Side-chain choices for a minibinder against an AMP-binding enzyme

A loop tyrosine, lying near a proline, is the landmark of this site on an AMP-binding enzyme from Actinomycetes. Beside it runs a helix bearing both acidic and basic side chains. The binder is a 92-residue miniprotein that meets the site mainly through its β-strands. All structures and effects on binding here are computed predictions, presumably sensible estimates but not measurements.

Target sequence: MVFAGYVAEHTAQGTRLETTAKIRDGWLDTGDLARVDADGFIYLAGRAKDLIIRGGHNIDPAGIEDALLAHPEVTAAAAVGRPDPHAGEVPVAYVTLTPGARVDPAELLTWATERAPERAAAPREVIVIDAIPLTAVGKPYKLGLRLDATRRAVLAELAAQGAHCDPERILCRPHDGGVRVTVPAPADEAVRRKVTAALDQYVLNWQYAPQPVT

Starting binder sequence: SRRFERGGNTIVVMLAKYGPNRFFVLITIAVKTRDPGVIFELNIGRELFISEEEVRRLIEELKRYVEEHFDEIAEAALEVYDELARRLRLHR

Backbone model:
């Protein structure tokens, strides 16, 4: 199987790690700063990637997650930053619901907004999914949610500029603890210029896909 | 999802649906290291844009592979930990 063989092959060669790694009780994340003291203990130097920075404000996702978890029909919640052309990023929340729940995302958005500690901490969107990816130690795998949130933002921007594309044509890859985005280049040069101008307003690591040689 | 546990090590195969024909597959590995009290976690995630039938087949193949090669996967994760720990100790 490609997944398992891929891990073993890259690990044996020691050339690339494509995922986040953690150590329980003294964790190590390959995308985070870490150090080892003189006794061999491994320390996390920072967790800046968990914060959501909206218009210069640091937003702790825990406040959003706690507010949503207080809702009787919410079973899990994870908040991540989505790229935003005005604020840098905005908080969005992913939730799972109890079986048979009928609450809609707009009600959940109102619920979380009313309980936000400040206006900037109110989520821009609540997205219902069937499962939040969890690590083996039971924490949300937030890089996976950041990939989805980034794709949603880029697709919406492309649509706004008249450059609709299928979701799979946007390539979102983990890169240096963040997300790198590869976007198909529009054939029409005027549309391409609009897309470039629009995406350049984001704090986003993005590029056009290489054009095929005819 | 399917959780496999053996010898204090854990491997989980997870599937999340993000939309029609849009899935996220996660293999998450937690292994006991040679350092007392230290668990190393390795996560491998992929976005997939395939049918529900195709992803269901992939997940079953992946579960079988993990079950058949559990010890090999756990040892590979330990080798990653040992290499990272060695490099970090060398750069203090």
């Amino acid at each position: 199987m490609v997944f398992a063989g891929y891990v073993a092959e890259h690990t044996a060669q020691g050339t690339r790690l494509e995922t986040t790694a953690k150590i329980r009780d003294g964790w190590l994340d390959t995308g985070d700063l870490a150090r080892v003291d003189a006794d061999g203990f491994i320390y996390l130097a920072g967790r800046a990637k968990d914060l959501i920075i909206r218009g210069g404000h640091n937003i702790d996702p825990a406040g959003i997650e706690d507010a949503l978890l207080a809702h009787p029909e919410v079973t899990a919640a994870a908040a991540v930053g989505r790229p935003d052309p005005h604020a840098g990023e905005v908080p969005v929340a992913y939730v799972t619901l109890t079986p048979g729940a009928r609450v809609d995302p707009a009600e959940l958005l109102t619920w979380a907004t009313e309980r936000a500690p400040e206006r900037a901490a109110a989520p821009r969107e609540v997205i219902v999914i069937d499962a939040i990816p969890l690590t083996a130690v039971g924490k949300p795998y937030k890089l996976g949610l950041r990939l989805d949130a980034t794709r949603r933002a880029v697709l919406a921007e492309l649509a706004a500029q008249g450059a609709h594309c299928d979701p799979e044509r946007i390539l979102c890859r983990p890169h240096d603890g963040g997300v790198r985005v590869t976007v198909p280049a529009p054939a029409d040069e005027a549309v391409r210029r609009k897309v470039t101008a629009a995406l350049d307003q984001y704090v986003l690591n993005w590029q056009y896909a290489p054009q095929p040689v005819t | 999802s399917r959780r496999f546990e053996r010898g204090g090590n854990t491997i989980v195969v997870m599937l999340a649906k993000y939309g029609p024909n849009r899935f996220f597959v996660l293999i998450t590995i937690a292994v006991k290291t040679r350092d007392p009290g230290v668990i190393f976690e390795l996560n491998i995630g992929r976005e997939l844009f395939i049918s529900e039938e195709e992803v269901r087949r992939l997940i079953e193949e992946l579960k079988r592979y993990v079950e058949e090669h559990f010890d090999e996967i756990a040892e590979a994760a330990l080798e990653v930990y040992d290499e990272l720990a060695r490099r970090l100790r060398l750069h203090r």

Each candidate makes one edit to the parent sequence, meaning the best binder so far, and is compared with it.

Candidate 1. Problem: What does I39V, which removes one carbon on strand 4, do? Solution: Predicted binding is essentially unchanged. Neither side chain keeps a steady contact with the target, which probably explains the tolerance. The binder shifts and its L62 leaves target F3 at no evident cost. The edit is not kept.

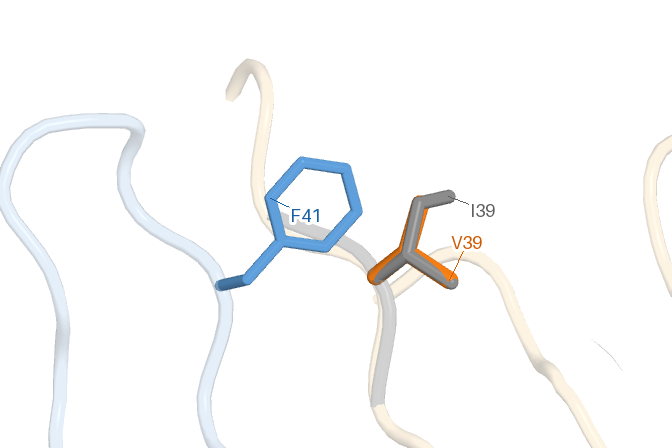
I39V near target F41, with the old binder laid onto the new pose; the old side chain is gray, the new one orange and the target blue. Here and below, any dashes link polar atoms that lie close in one sampled model; only those that persist from model to model count as bonds in the text.

Candidate 2. Problem: How does R22W, exchanging a charge for a large ring on strand 3, fare? Solution: It leaves predicted binding about the same. Arginine forms a salt bridge with target D148 but lies near the like charges of target R151 and R152. Tryptophan gives up the bridge and rests against both arginines and target P167. New packing and relief from repulsion may offset the lost ion pair. The parent sequence keeps arginine.

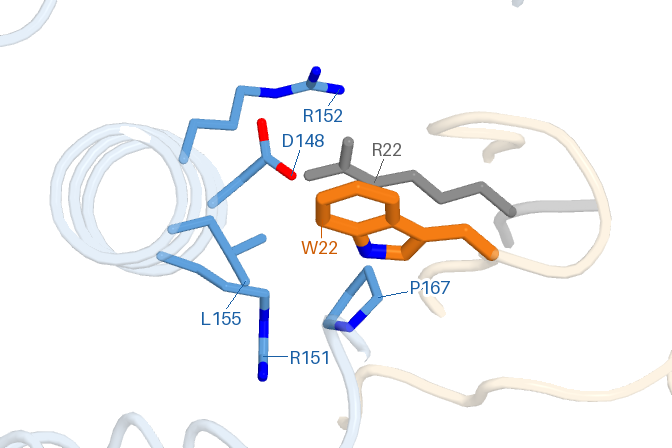
R22W with target D148, R151, R152 and P167.

Candidate 3. Problem: What happens when T28W places tryptophan farther along strand 3? Solution: Predicted binding is greatly reduced. Threonine sits against target T135 and A136 and hydrogen-bonds to the backbone of the latter. The tryptophan variant cannot be placed reliably, so its contacts are unknown. It lacks the hydroxyl and is probably too bulky to lie so close to the loop. The edit is dropped.

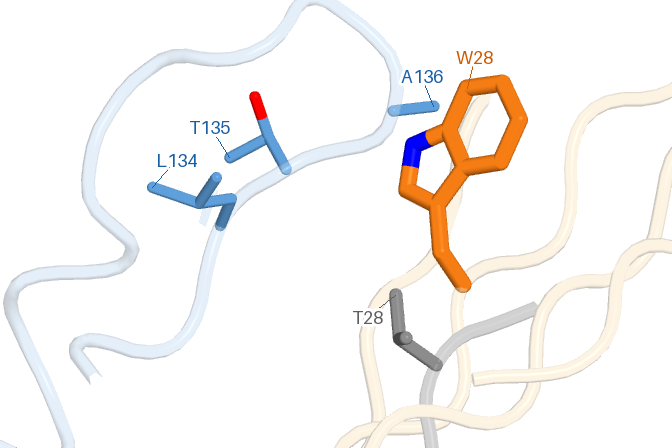
T28W beside target L134, T135 and A136.

Candidate 4. Problem: What is the effect of A16Y on strand 2? Solution: It sharply reduces predicted binding. Alanine's methyl group fits against target A131 and P133, whereas tyrosine yields no dependable model of the complex. A likely reason is that the strand passes too near the target to admit a ring. Alanine stays.

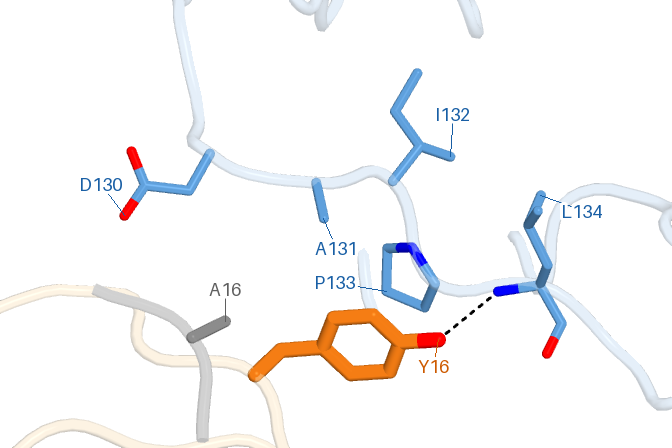
A16Y with the target stretch from D130 to L134.

Candidate 5. Problem: Does L62I, which moves a side-chain branch in the binder's helix, matter? Solution: Predicted binding holds level. Leucine touches target F3, while isoleucine has no lasting partner. In the shifted pose, binder I44 meets that phenylalanine instead and may compensate. The parent sequence stands.

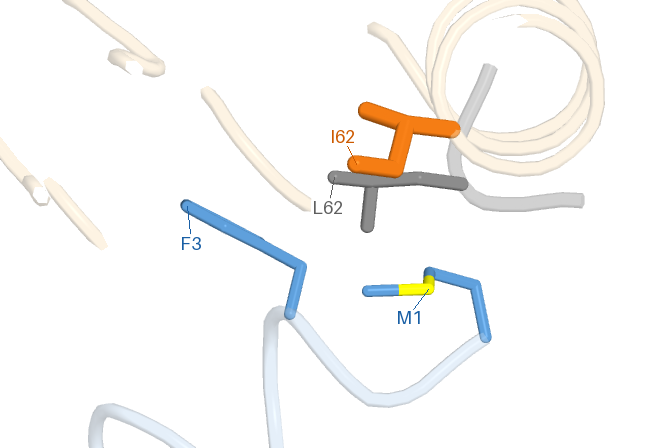
L62I with target M1 and F3.

Candidate 6. Problem: What comes of T28S, which takes a methyl group off strand 3? Solution: Predicted binding is improved. Serine keeps threonine's contacts with target T135 and A136, including the hydrogen bond to the A136 backbone. The pose adjusts, and binder M14 loses target L134. These contacts do not explain the gain, but together with T28W the result suggests a tight spot that suits a hydroxyl with little bulk around it. T28S enters the parent sequence.

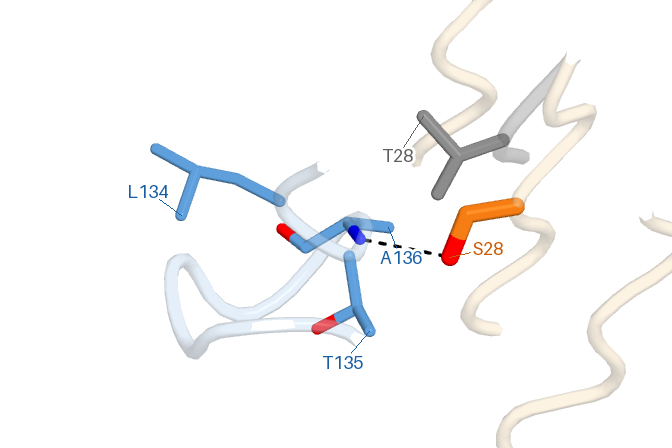
T28S beside target L134, T135 and A136.

Candidate 7. Problem: How does the binder respond to Y18F, the loss of a hydroxyl on strand 2? Solution: The edit improves predicted binding. Both rings lie against target I129, L145 and D148, and the hydrogen bond to target R152 survives because it uses the binder's backbone. Phenylalanine may avoid the cost of burying a hydroxyl in this partly hydrophobic patch. Elsewhere, binder L26 gains contact with target P133, and binder E47 moves away from the like charge of target D148. Y18F is carried forward.

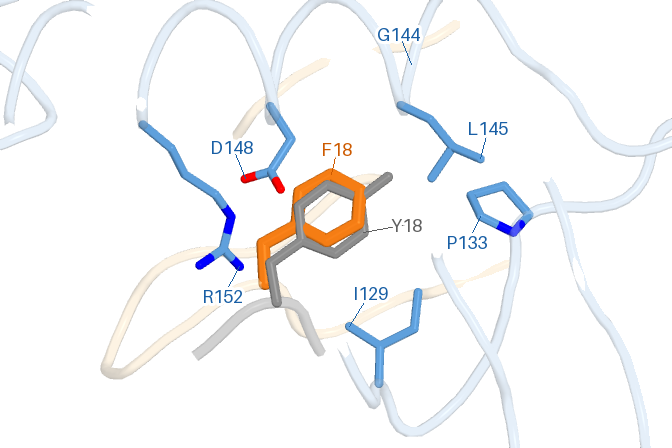
Y18F among target I129, L145, D148 and R152.

Candidate 8. Problem: What does the same exchange do in the helix, as Y81F? Solution: There is no appreciable change in predicted binding. In the current parent sequence this tyrosine has no stable contact with the target, and phenylalanine makes none either, so the hydroxyl seems unimportant here. Tyrosine is retained.

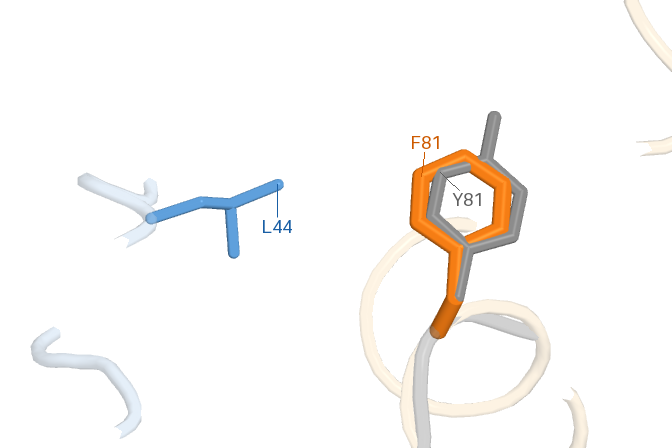
Y81F and target L44, with the old binder superposed on the new pose.

Candidate 9. Problem: What follows from L26I on strand 3? Solution: Predicted binding is reduced. Both isomers touch target P133 and Y141, but isoleucine branches closer to the backbone and may fit them less well. The binder shifts, gaining some hydrophobic contacts elsewhere while losing the hydrogen bond from its K17 backbone to target D130. Leucine stays.

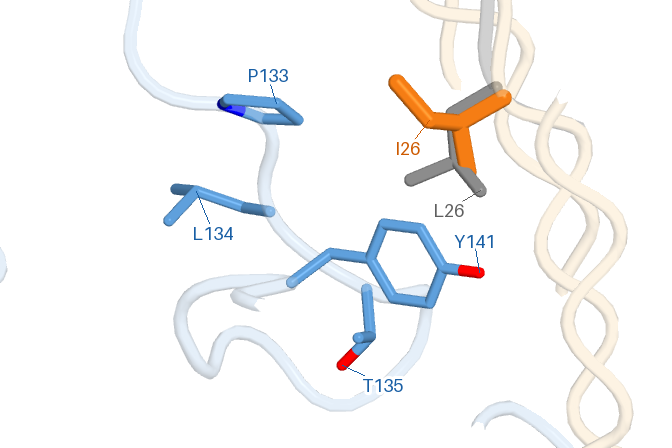
L26I with target P133, L134, T135 and Y141.

Candidate 10. Problem: How does E47Q, turning an acid on strand 4 into an amide, turn out? Solution: It reduces predicted binding. Glutamate's salt bridge with target R151 becomes a hydrogen bond from a neutral glutamine, and the weaker attraction is the likely cause. Other contacts also rearrange, with binder R22 slipping off target R151 and binder L26 off target P133. The edit is set aside.

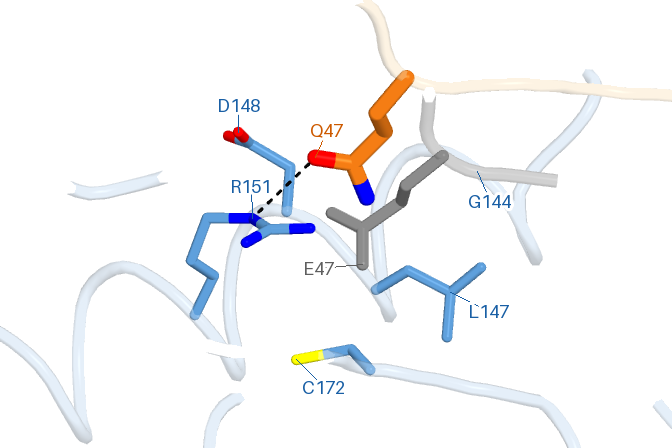
E47Q with target L147, D148 and R151.

Candidate 11. Problem: What about E47R, which reverses the charge at that position? Solution: A large reduction in predicted binding results, and no trustworthy pose emerges. Arginine would put a positive charge where glutamate pairs with target R151, presumably turning attraction into repulsion. The order of acid, then amide, then base supports this reading. Glutamate remains.

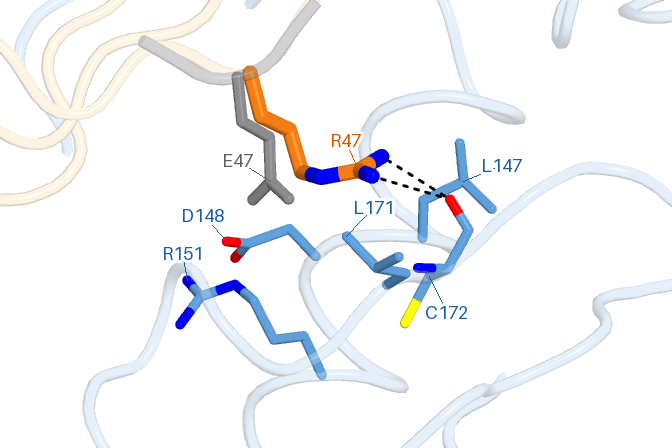
E47R with target D148, R151 and C172.

Candidate 12. Problem: What does F24L, replacing a ring on strand 3 with a smaller aliphatic group, do? Solution: Predicted binding improves. Phenylalanine contacts target Y141 and G144, and leucine keeps both while also reaching target P133. As the binder resettles, its F18 gains target Y94, although its L26 loses target P133 and its K17 loses the hydrogen bond to target D130. The smaller side chain may let the sheet seat more comfortably. F24L joins the parent sequence.

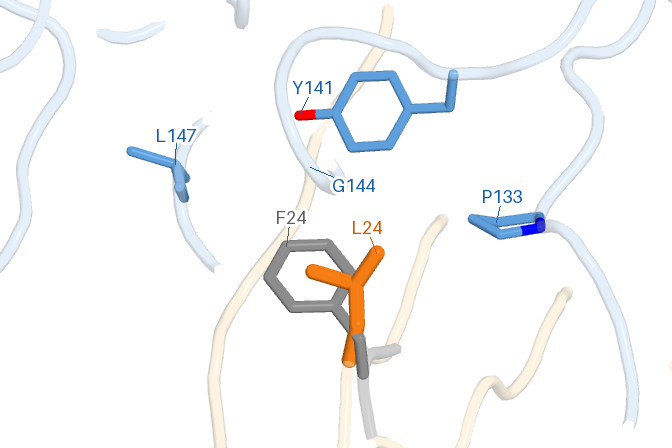
F24L among target P133, Y141, G144 and L147.

Candidate 13. Problem: How does the opposite exchange, L26F, fare two residues along? Solution: Predicted binding is strongly reduced. Leucine now touches only target Y141, while phenylalanine touches target P133 and L134 as well, so more contact is no guarantee of a better fit. The ring may push the sheet out of position, and the shifted pose brings binder R46 near the like charge of target R173. Taken with L26I, this points to a preference for leucine's shape. The edit is discarded.

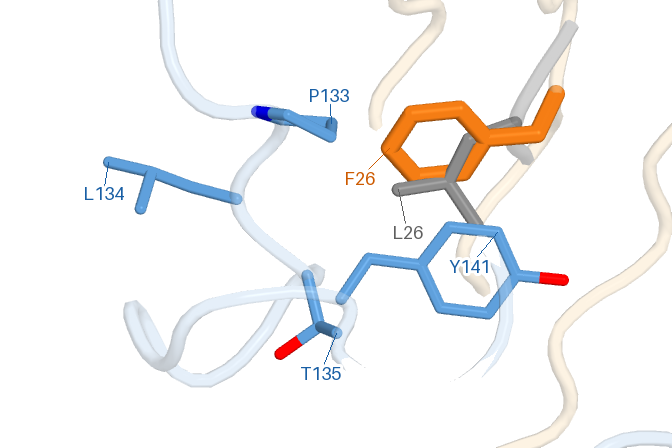
L26F with target P133, L134, T135 and Y141.

Candidate 14. Problem: Does A76T, adding a branched polar group to the helix, make a difference? Solution: Predicted binding is about unchanged. Neither residue engages the target consistently, and a new contact between binder L88 and target I42 brings no clear benefit. The parent sequence keeps alanine.

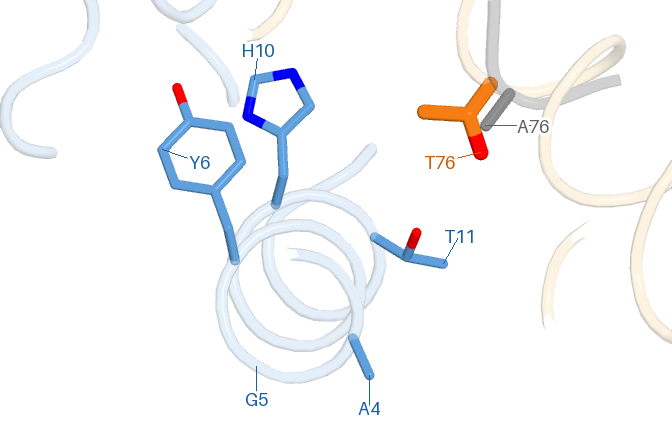
A76T with target A4, G5, Y6, H10 and T11.

Candidate 15. Problem: What results from R87K, one base for another late in the helix? Solution: Predicted binding stays much as it is. Arginine only grazes target H10 and I42, and lysine has no persistent contact, so there is probably little to lose. Binder V25, R46 and L62 settle against target F3 without evident advantage. The edit is not adopted.

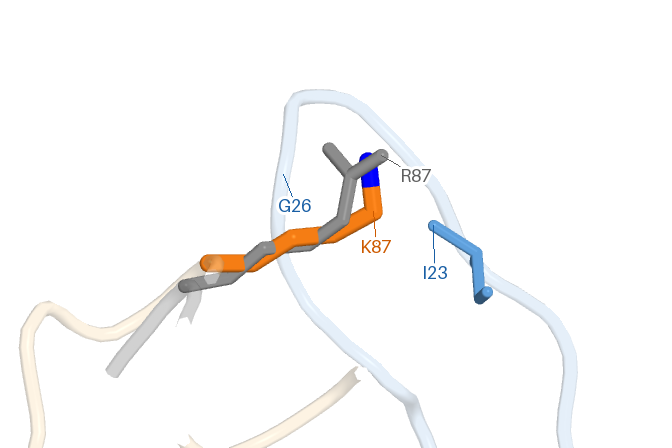
R87K with target I23 and G26, the old binder overlaid on the new pose.

Candidate 16. Problem: What happens when E79Q neutralizes an acid in the helix? Solution: The candidate shows no real change in predicted binding. Unlike binder E47, this glutamate has no steady partner on the target, and glutamine finds none. Hydrogen bonds appear from binder E41 to the backbone of target V137 and from binder R46 to target Y6, with no net gain. Glutamate is kept.

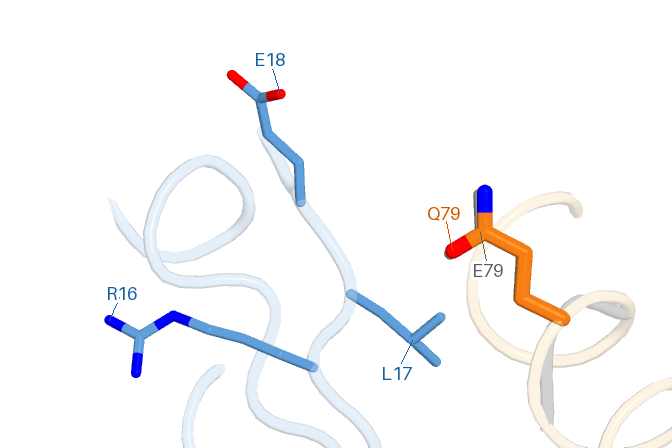
E79Q with target R16, L17 and E18, the old binder overlaid on the new pose.

Candidate 17. Problem: What does shortening a strand 3 side chain by I27V do? Solution: Predicted binding is effectively unchanged. Isoleucine has no regular contact in the parent sequence, whereas valine meets target F3, as binder V25 and R46 also do in the new pose. Contact with that phenylalanine again seems to count for little. Isoleucine stays.

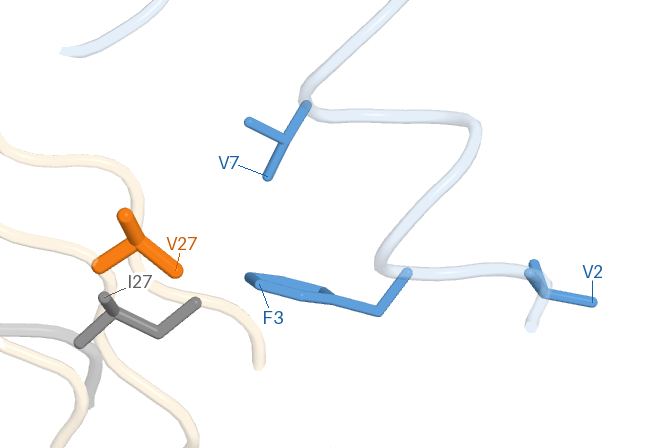
I27V with target V2, F3 and V7.

The best design overall is candidate 12, which carries Y18F+F24L+T28S. Its predicted binding is greatly improved over the start, and its interface is modelled with confidence.

Final binder sequence: SRRFERGGNTIVVMLAKFGPNRFLVLISIAVKTRDPGVIFELNIGRELFISEEEVRRLIEELKRYVEEHFDEIAEAALEVYDELARRLRLHR

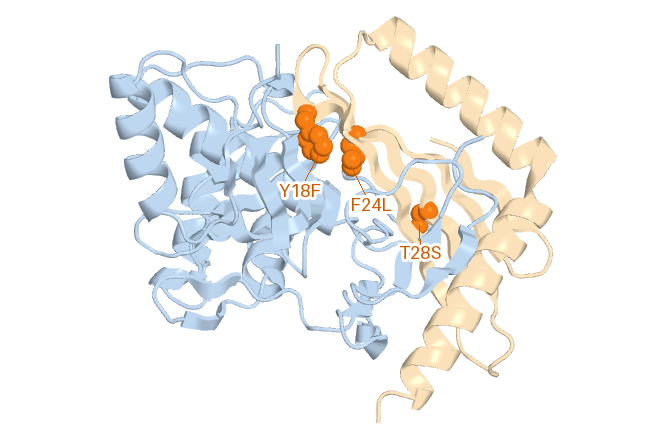
The whole final complex, with the target pale blue, the binder pale orange and the side chains of Y18F+F24L+T28S as orange spheres.

The predictions favor a binder whose sheet lies closely against the target loop running through P133, T135, A136 and Y141. On the binder, that means a small residue such as alanine at 16, leucine at both 24 and 26, and serine at 28 to hydrogen-bond with the target's backbone. Toward the target's helix, they favor phenylalanine at binder position 18, against target Y94, I129 and L145, and glutamate at binder position 47, paired with target R151. Binder position 22 accepts either arginine or tryptophan. Binder V12, M14, E41, N43 and F49 also line the modelled interface, but their preferences are untested.

The things to avoid on the binder are aromatic rings at 16, 26 and 28, isoleucine at 26, and removal or reversal of the negative charge at 47. The modest edits tried in its helix and at positions 27 and 39 leave predicted binding about the same.